# Sixteen residues of reasoning: an antibody Fv against a DUF2000 domain-containing protein

The target was a DUF2000 domain-containing protein from a bacterium.

Target sequence: MTTPTRFDWDTKIAVVLRDDLQDWQKLNVTAFTTSGIAATVDGVVGEPYVDGDGTKYLPMFRQPVLVFSADAQRLKTIHERALRRDVIVAIYPEAIFATNNDDDNRATITDVPTDQLVLAGIAVRGDKREVDKVVRGAAMHT

Starting antibody, VH and VL, each numbered sequentially from its own first residue: VH: QVQLVQSGAEVKKPGSSVKVSCKVSGGKFNLRIVNWVRQAPGQGLEWMGRINTLLDTTNYAQKFQGRVTITADESTSTAYMELSSLRSEDTAVYYCARYFPEINMEIWGQGTMVTVSS VL: DIQMTQSPSSLSASVGDRVTITCQASQDVDDEVNWYQHKPGKAPNLLISDADDLETGVPSRFSGSGSGTHFTFTISSLQPEDIATYYCQHPGFYTEYTFGQGTKLEIK

Predicted starting complex, target first:
């Protein structure tokens, strides 16, 4: 491929939160789901931060994280879209609000069919047009 | 110009298998998500299955479960659909399709005619 | 499982006519309906995605609308090159991709 035909090719990171969550849940869902993207996507995390005295801090995402809200029905639709479209996907099952370790977290869904999952949120990353199609109908979180 | 190039027409005996290839050409592309659709003579379009290489998942239409296997080889940018235990009603044109966000287009292969006869 | 039922099964119209094809989903599919054109000897061609999004390069005489369970595909002024079979399609993941049975469009 020599050139794109229509657009500059960009990527987006989007988080969709169920709109009935408490504030602490929204923050936790956002942090947990984006951690998977940070860990698996080469180059998505930038350089270490360095302050005026030369003290170094951990790097963070080099692109924005867009945060949306949706009701349970819309979130289920968004989940289905994410699984069939050209994006990577992290999910936050509601059941893990009640667990306290990674093994138990993962165990909450091992026997749950995909279409029966109850999600508190989802994060996706991919081409901006694919991400926009996945999150359509969700509102920017205020 | 990006294209999906499918393998050539095949004539098969009942009970055998066919493996149709679908290669991305016209640039360096990962396969990502490839769908397979067929059309038997006089029939409508029929989805067979999909491979999603980003999530490492495959999904098959219930009608073909147990007879169809969809695979991918990223090193050659080629997806494959294998249909086993062929019957005469499997005579059809088989298509692969992929959405390319880079050009905002869904691209279809040219189709592969598979004829199943004694 | 989601069933997509098209109406009519076939249609004859004159050049310049407004043509309408409908598609009913067996359950609420939000805006997740695509429309395909399939001409003999060619691969299917996606015209409309997500109920009303016109695909790149598709003439403006084609349009779609609907949400939930009822969807409409329209050709505002039929042209000779529009002879084809048209399919609605739902692109699920939990459920199969489901094509409608098709609507064969002919010129009078």
């Amino acid at each position: 491929m020599t050139t794109p035909t229509r657009f500059d090719w960009d990527t987006k990171i989007a988080v969709v939160l169920r709109d009935d969550l408490q504030d602490w849940q929204k923050l936790n869902v956002t942090a947990f789901t984006t951690s998977g993207i940070a860990a698996t996507v080469d180059g998505v995390v930038g350089e270490p931060y360095v302050d005026g005295d030369g003290t170094k801090y951990l790097p963070m995402f080099r692109q924005p994280v867009l945060v949306f809200s949706a009701d349970a029905q819309r979130l289920k639709t968004i989940h289905e879209r994410a699984l069939r479209r050209d994006v990577i996907v992290a999910i936050y099952p509601e059941a893990i609000f009640a667990t306290n370790n990674d093994d138990d977290n993962r165990a909450t869904i091992t026997d749950v069919p995909t279409d029966q999952l109850v999600l508190a949120g989802i994060a996706v990353r991919g081409d901006k047009r694919e991400v926009d199609k996945v999150v359509r109908g969700a509102a920017m979180h205020t | 110009q990006v294209q999906l190039v499918q393998s050539g027409a095949e004539v098969k005996k009942p009970g055998s298998s066919v493996k149709v290839s679908c290669k991305v050409s016209g640039g360096k592309f990962n396969l990502r998500i490839v769908n397979w659709v067929r059309q038997a003579p006089g029939q409508g379009l029929e989805w067979m299955g999909r491979i999603n290489t980003l999530l490492d998942t495959t999904n098959y239409a219930q009608k073909f479960q147990g007879r169809v296997t969809i695979t991918a080889d990223e090193s050659t940018s080629t997806a494959y659909m294998e249909l086993s235990s062929l019957r005469s009603e499997d005579t059809a044109v088989y298509y692969c399709a992929r959405y390319f966000p880079e050009i905002n287009m869904e691209i279809w292969g040219q189709g592969t005619m598979v004829t199943v006869s004694s | 499982d989601i069933q997509m039922t098209q109406s009519p099964s076939s249609l004859s119209a004159s050049v310049g006519d407004r043509v309408t094809i409908t598609c009913q989903a067996s359950q609420d599919v939000d805006d997740e309906v695509n429309w395909y054109q399939h001409k003999p000897g060619k691969a299917p061609n996606l015209l409309i995605s997500d109920a009303d999004d016109l695909e790149t390069g598709v003439p403006s005489r084609f349009s779609g609308s609907g949400s939930g369970t009822h969807f409409t595909f329209t050709i505002s002024s039929l042209q000779p090159e529009d002879i084809a079979t048209y399919y609605c399609q739902h692109p699920g993941f939990y459920t199969e991709y489901t094509f409608g049975q098709g609507t064969k469009l002919e010129i009078k």

The structures and binding outcomes described here were all computed, the outcomes being estimated from predicted interfaces, and none has been measured.

1. The first design carried one swap, VH G26->A, at the start of CDR-H1. It was compared with the parent sequence, meaning the running best, which here was the starting antibody. G26 had no lasting contact with the target. The G26->A variant's affinity probably stayed level with that of the parent sequence, which was kept unchanged. A26 made no lasting contact either. A single added methyl group, out of reach of the target, would be expected to matter little.

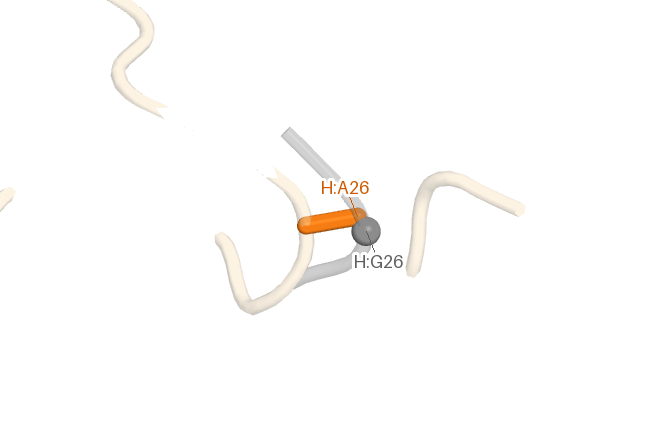
VH G26->A, with the old side chain in gray and the new one in orange; target residues are blue in these close-ups, but none lies near enough to be drawn here. Throughout, dashed lines are the polar contacts of just the one model drawn; only those that persist from model to model count as bonds in the text.

2. The next design paired VH F29->Y in CDR-H1 with VL T95->K in CDR-L3. F29 did not touch the target, and T95 only grazed the target's E80. Together, F29->Y and T95->K were predicted to be neutral for binding, so neither was carried forward. Y29 found no partner, and K95 lost even the slight contact with E80, despite its opposite charge. The neighboring VL Y94 also gave up its packing against the target's K76. Both positions probably sit too far out for their side chains to count for much.

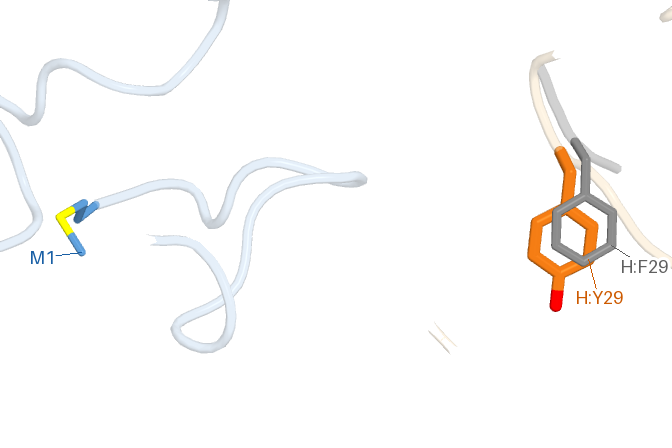
VH F29->Y, with the target's M1 drawn.

3. This design combined VH I33->Y in CDR-H1 with VL F93->M in CDR-L3. I33 packed against the target's R85 and D86. F93 packed against the target's L83 and R84, and its backbone hydrogen-bonded to E80. VH I33->Y with VL F93->M: a much worse binder, by prediction, and the parent sequence stood. The model could not place either new residue reliably, so there are no contacts to explain the drop. One possibility is that tyrosine was too bulky for the place isoleucine had filled, but the pair was not separated.

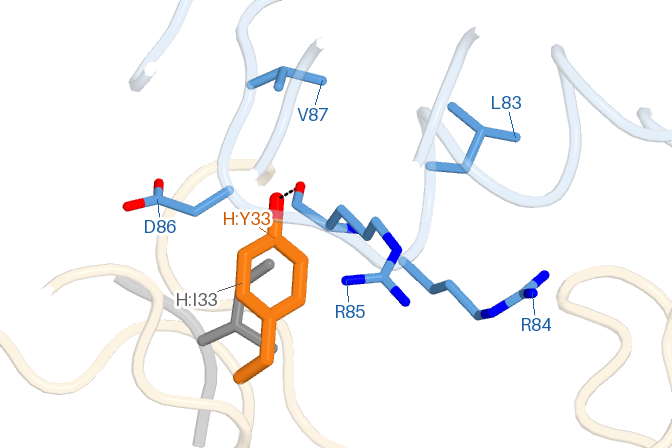
VH I33->Y, with the target's L83, R84, R85, D86 and V87 drawn.

4. Two VH swaps came next, R32->K in CDR-H1 and L54->I in CDR-H2. Both old residues packed against the target's D86, and R32 also formed a salt bridge with it. Once R32->K and L54->I were in the sequence, predicted affinity was lower, and both were dropped. K32 kept the salt bridge and I54 kept its packing, so the direct contacts do not explain the loss. Elsewhere, VL D30 lost its salt bridge with the target's R81, and the backbones of VL F93 and Y94 lost their hydrogen bonds to E80. Which swap was responsible remained open.

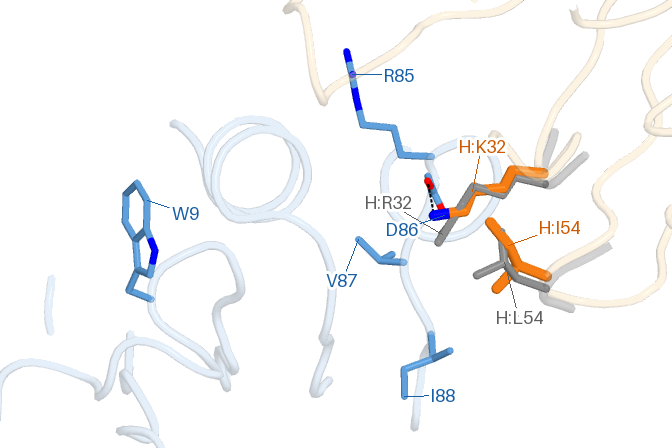
VH R32->K and L54->I, with the target's W9, R85, D86, V87 and I88 drawn.

5. The next design joined VH L55->D in CDR-H2 with VH P101->Y in CDR-H3. L55 packed against the target's L83 and V89, both hydrophobic. P101 packed against D127 and E130, and its backbone hydrogen-bonded to R129. The L55->D, P101->Y variant's affinity probably sank far below that of the parent sequence, which was retained. Neither new residue was placed reliably. A plausible cause is that D55 set a charge against a greasy patch, though P101->Y may have contributed.

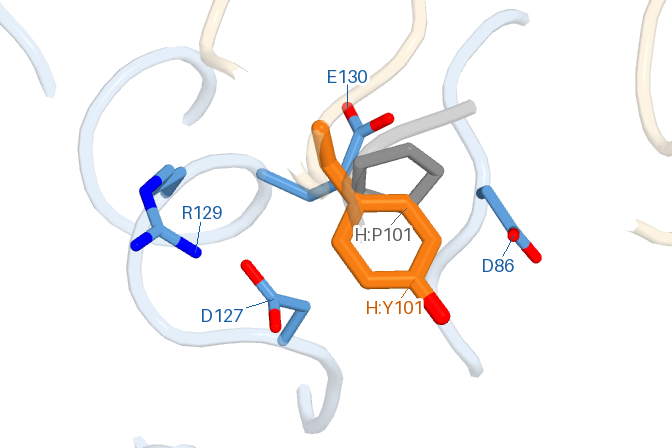
VH P101->Y, with the target's D86, D127, R129 and E130 drawn.

6. Here VH Y99->D in CDR-H3 was paired with VL E32->I in CDR-L1. Y99 packed against the target's E130, while E32 formed salt bridges with three target arginines, R81, R84 and R136. Together, Y99->D and E32->I were predicted to be strongly unfavorable for binding, and neither was kept. The model gave no dependable position for either residue. Still, isoleucine cannot pair with arginines, and D99 would bring negative charge toward the acidic E130, so either swap could have done harm.

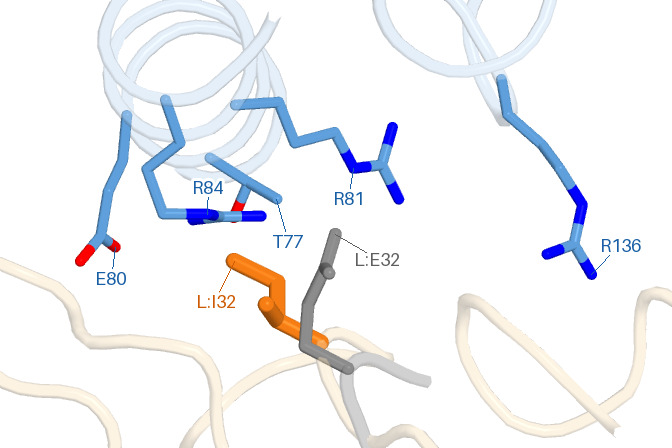
VL E32->I, with the target's T77, E80, R81, R84 and R136 drawn.

7. A single swap followed at the same CDR-L1 position, VL E32->D, replacing the residue that bridged to the target's R81, R84 and R136. VL E32->D: a better binder, by prediction, and D32 entered the parent sequence. D32 formed the same three salt bridges, so the listed contacts do not account for the gain. Aspartate keeps the negative charge on a side chain one carbon shorter, which may simply have fitted better among the arginines.

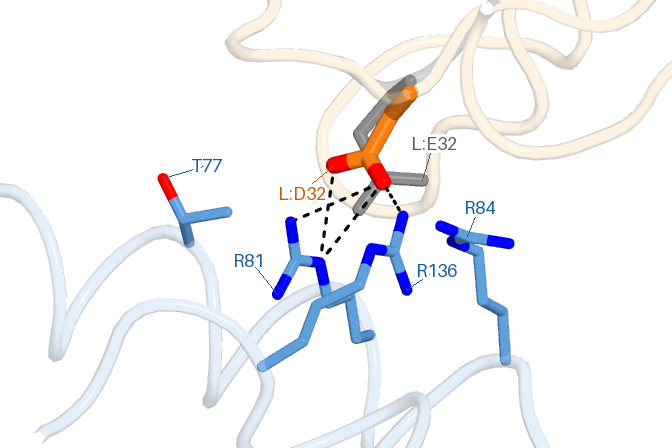
VL E32->D, with the target's T77, R81, R84 and R136 drawn.

8. Two VL swaps were then made, D32->E, which restored the starting residue in CDR-L1, and F93->Y in CDR-L3. D32 bridged to the target's R81, R84 and R136. F93 packed against E80, L83 and R84, with a backbone hydrogen bond to E80. Once D32->E and F93->Y were in the sequence, affinity was expected to be lower, and the parent sequence kept D32 and F93. Both new residues reproduced the old contacts. VL D53 gained a salt bridge with the target's K133, but VH L54 and L55 lost packing against V87 and V89. The return to glutamate was a likely contributor, since the reverse swap alone had been predicted to help.

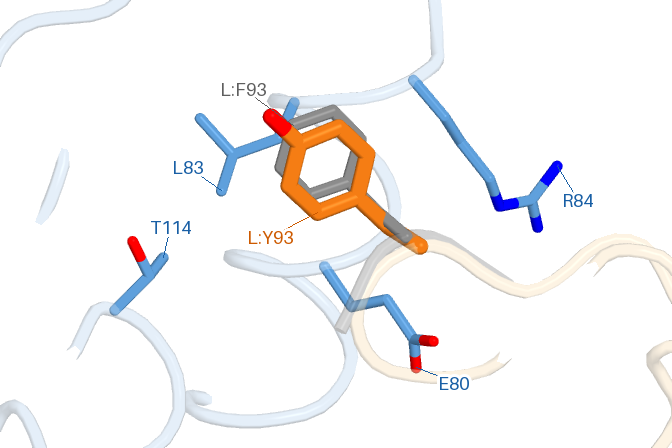
VL F93->Y, with the target's E80, L83, R84 and T114 drawn.

9. This design combined VH L54->Y in CDR-H2 with VL F93->L in CDR-L3. L54 packed against the target's D86 and V87, and F93 against E80, L83 and R84. The L54->Y, F93->L variant's affinity probably sank below that of the parent sequence, which stayed as it was. Y54 packed against I88 instead, and L93 lost both R84 and the backbone hydrogen bond to E80. VL Y94 lost hydrogen bonds as well. Leucine offers no aromatic face to an arginine, which may be part of the reason, but Y54 could share the blame.

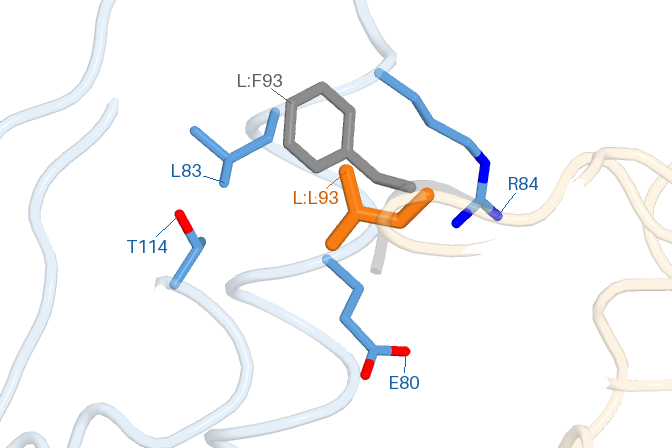
VL F93->L, with the target's E80, L83, R84 and T114 drawn.

10. Two neighbors in CDR-L3 were changed together, VL F93->Y and Y94->F. F93 packed against the target's E80, L83 and R84. Y94 packed against K76, H79, E80, T114 and D115, and its side chain hydrogen-bonded to H79 and to the backbone of K76. Together, F93->Y and Y94->F were predicted to be favorable for binding, and both joined the parent sequence. Y93 kept every contact of F93. F94 lost the two side-chain hydrogen bonds but kept the packing and added L83. Aromatic packing at position 94 may therefore matter more than its hydroxyl, although the two swaps were never tested apart.

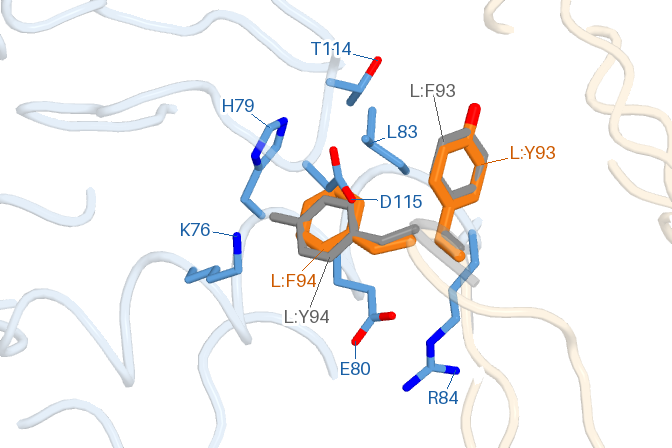
VL F93->Y and Y94->F, with the target's K76, H79, E80, L83, R84, T114 and D115 drawn.

11. VH P101->I in CDR-H3 was next combined with VL D50->T in CDR-L2. P101 packed against the target's D127, with a backbone hydrogen bond to R129, and D50 formed salt bridges with R85 and R136. VH P101->I with VL D50->T: a worse binder, by prediction, and neither was adopted. I101 kept its contacts and added E130. T50 managed only a hydrogen bond and packing at R136, while VL D30, D31 and D52 exchanged partners among the nearby basic residues. Losing a negative charge beside two arginines is the likelier cause.

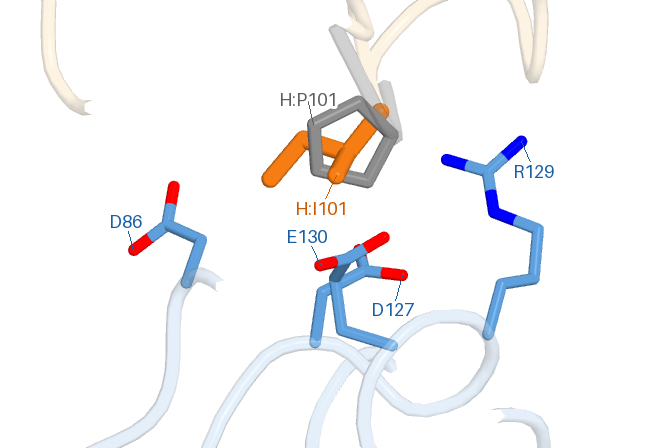
VH P101->I, with the target's D86, D127, R129 and E130 drawn.

12. The next pair was VH E102->W in CDR-H3 and VL Y93->L in CDR-L3. E102 only brushed the target's R129. Y93 packed against E80, L83 and R84, with a backbone hydrogen bond to E80. Once E102->W and Y93->L were in the sequence, predicted affinity was lower, and the parent sequence was unchanged. W102 found new packing against the target's W9. L93 kept the hydrogen bond but again lost R84, so the missing aromatic ring may have cost more than the tryptophan gained.

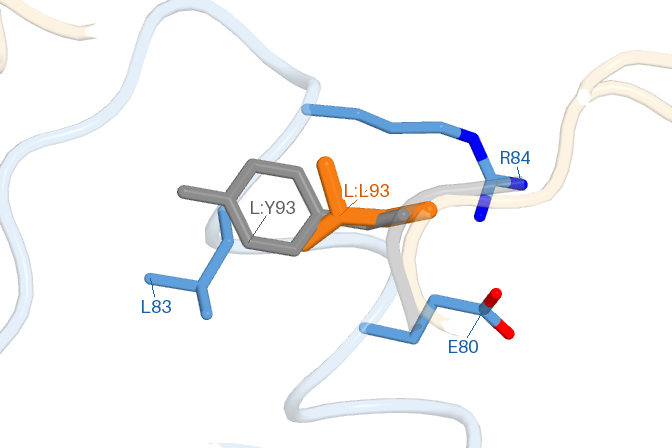
VL Y93->L, with the target's E80, L83 and R84 drawn.

13. Two VL swaps in CDR-L3 followed, P91->Y and Y93->N. P91 packed against the target's R84 and hydrogen-bonded to it through its backbone, and Y93 held E80, L83 and R84. The P91->Y, Y93->N variant's affinity probably sank far below that of the parent sequence, and both swaps were discarded. Y91 kept its contacts and added a hydrogen bond to R136, but N93 retained only a faint touch on E80. The small, polar asparagine probably could not replace the tyrosine's packing, though the bulkier Y91 cannot be cleared.

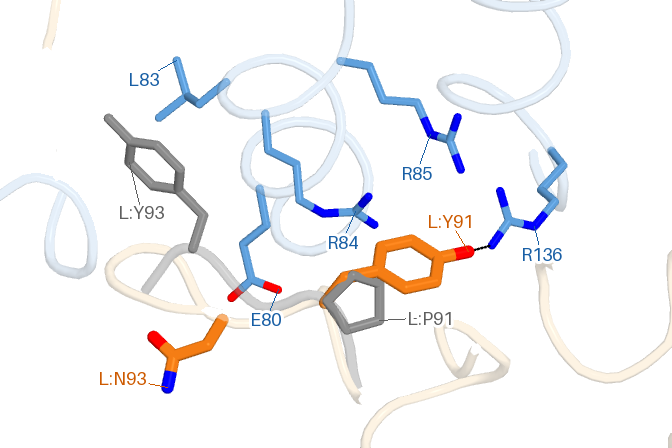
VL P91->Y and Y93->N, with the target's E80, L83, R84, R85 and R136 drawn.

14. VH Y99->D was tried again, now beside VL P91->L. Y99 packed against the target's E130, and P91 met R84 through packing and a backbone hydrogen bond. Together, Y99->D and P91->L were predicted to be unfavorable for binding, so the parent sequence kept Y99 and P91. L91 preserved both contacts with R84. D99 sat close to E130, where like charges repel, which is the likeliest source of the loss. The backbone hydrogen bond from VH P101 to the target's R129 also disappeared.

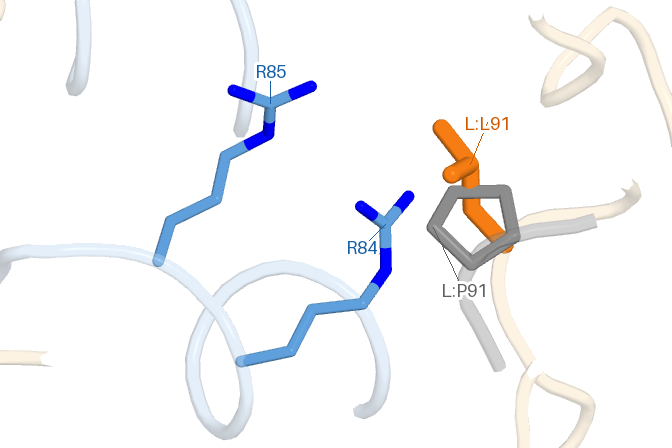
VL P91->L, with the target's R84 and R85 drawn.

15. Two conservative VH swaps were paired, I33->V in CDR-H1 and L54->I in CDR-H2. I33 packed against the target's R85 and D86, and L54 against D86 and V87. VH I33->V with L54->I: a better binder, by prediction, and both entered the parent sequence. V33 kept its contacts, while I54 kept D86 and exchanged V87 for I88. The side chain of VH N52 gained a hydrogen bond to the backbone of R85, though VL D50 lost its salt bridge with R85. Slightly altered hydrophobic shapes may have let the loops settle more closely, but the share owed to each swap is unknown.

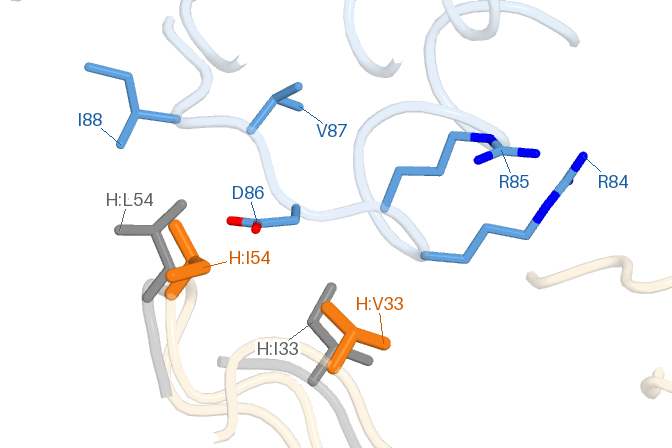
VH I33->V and L54->I, with the target's R84, R85, D86, V87 and I88 drawn.

16. VL G92->A and E96->P, both in CDR-L3, formed the next design. The backbone of G92 hydrogen-bonded to the target's R84, while E96 had no lasting contact. Once G92->A and E96->P were in the sequence, affinity was expected to be lower, and neither was carried forward. A92 lost the hydrogen bond and merely skimmed E80 and R84. VL F94 lost its packing against K76 and H79, and VH V33 lost R85. Proline restricts the backbone and alanine is less flexible than glycine, so either could have disturbed the loop.

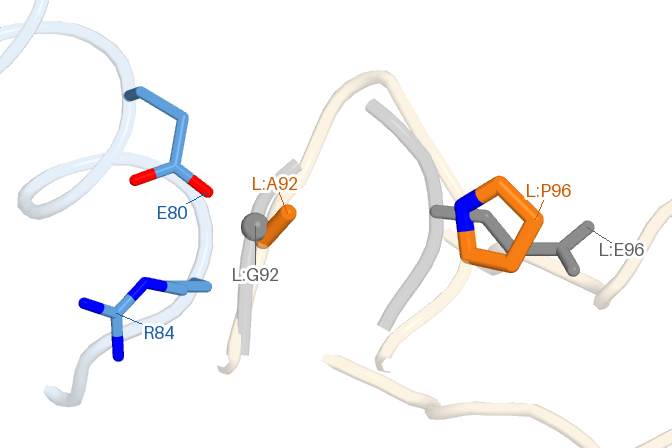
VL G92->A and E96->P, with the target's E80 and R84 drawn.

The overall best was therefore the design from trial 15, with VH I33->V and L54->I and VL E32->D, F93->Y and Y94->F. Its predicted affinity was far above that of the starting antibody.

Final sequence: VH: QVQLVQSGAEVKKPGSSVKVSCKVSGGKFNLRVVNWVRQAPGQGLEWMGRINTILDTTNYAQKFQGRVTITADESTSTAYMELSSLRSEDTAVYYCARYFPEINMEIWGQGTMVTVSS VL: DIQMTQSPSSLSASVGDRVTITCQASQDVDDDVNWYQHKPGKAPNLLISDADDLETGVPSRFSGSGSGTHFTFTISSLQPEDIATYYCQHPGYFTEYTFGQGTKLEIK

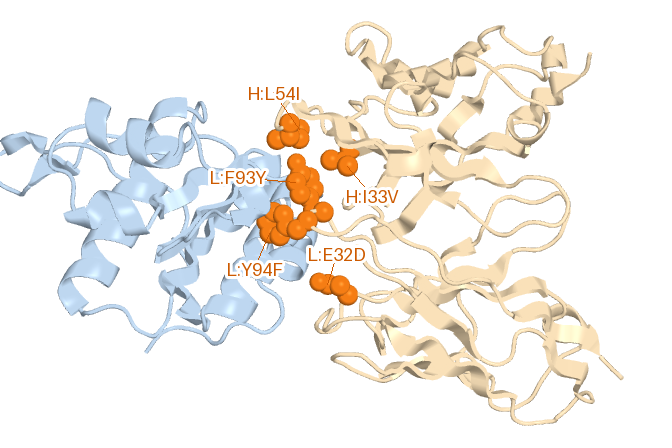
The whole final complex, with the target in pale blue, the binder in pale orange, and the side chains that differ from the start as orange spheres.

**What this target wants from a binder**

The predictions favor a binder that matches the target's charges and packs closely around them. The target's basic patch, R74, R81, R84, K133 and R136, calls for acidic side chains from VL, at D30, D31, D32 and D50. At position 32, aspartate was favored over glutamate, the one preference here shown by a swap made alone. Across the interface, the target's D86 calls for a basic residue at VH 32. Arginine served there, and lysine appeared only in a losing pair.

VH 33, 54 and 55 favor modest hydrophobic side chains facing R85 to V89 and L83. Valine at 33 and isoleucine at 54 did well together, whereas tyrosine at either position, or aspartate at 55, appeared only in losing designs. VL 93 and 94 favor aromatic rings. Methionine, leucine and asparagine at 93 all came with losses, and phenylalanine at 94 did well beside tyrosine at 93.

The main things to avoid are acid at VH 99, near the target's E130, and loss of the negative charge at VL 32 or 50. Changes at VL 91 and 92 and at VH 101 also deserve caution, though their partners in each pair leave the blame unsettled. Positions that never reach the target, such as VH 26 and 29, offer little to gain.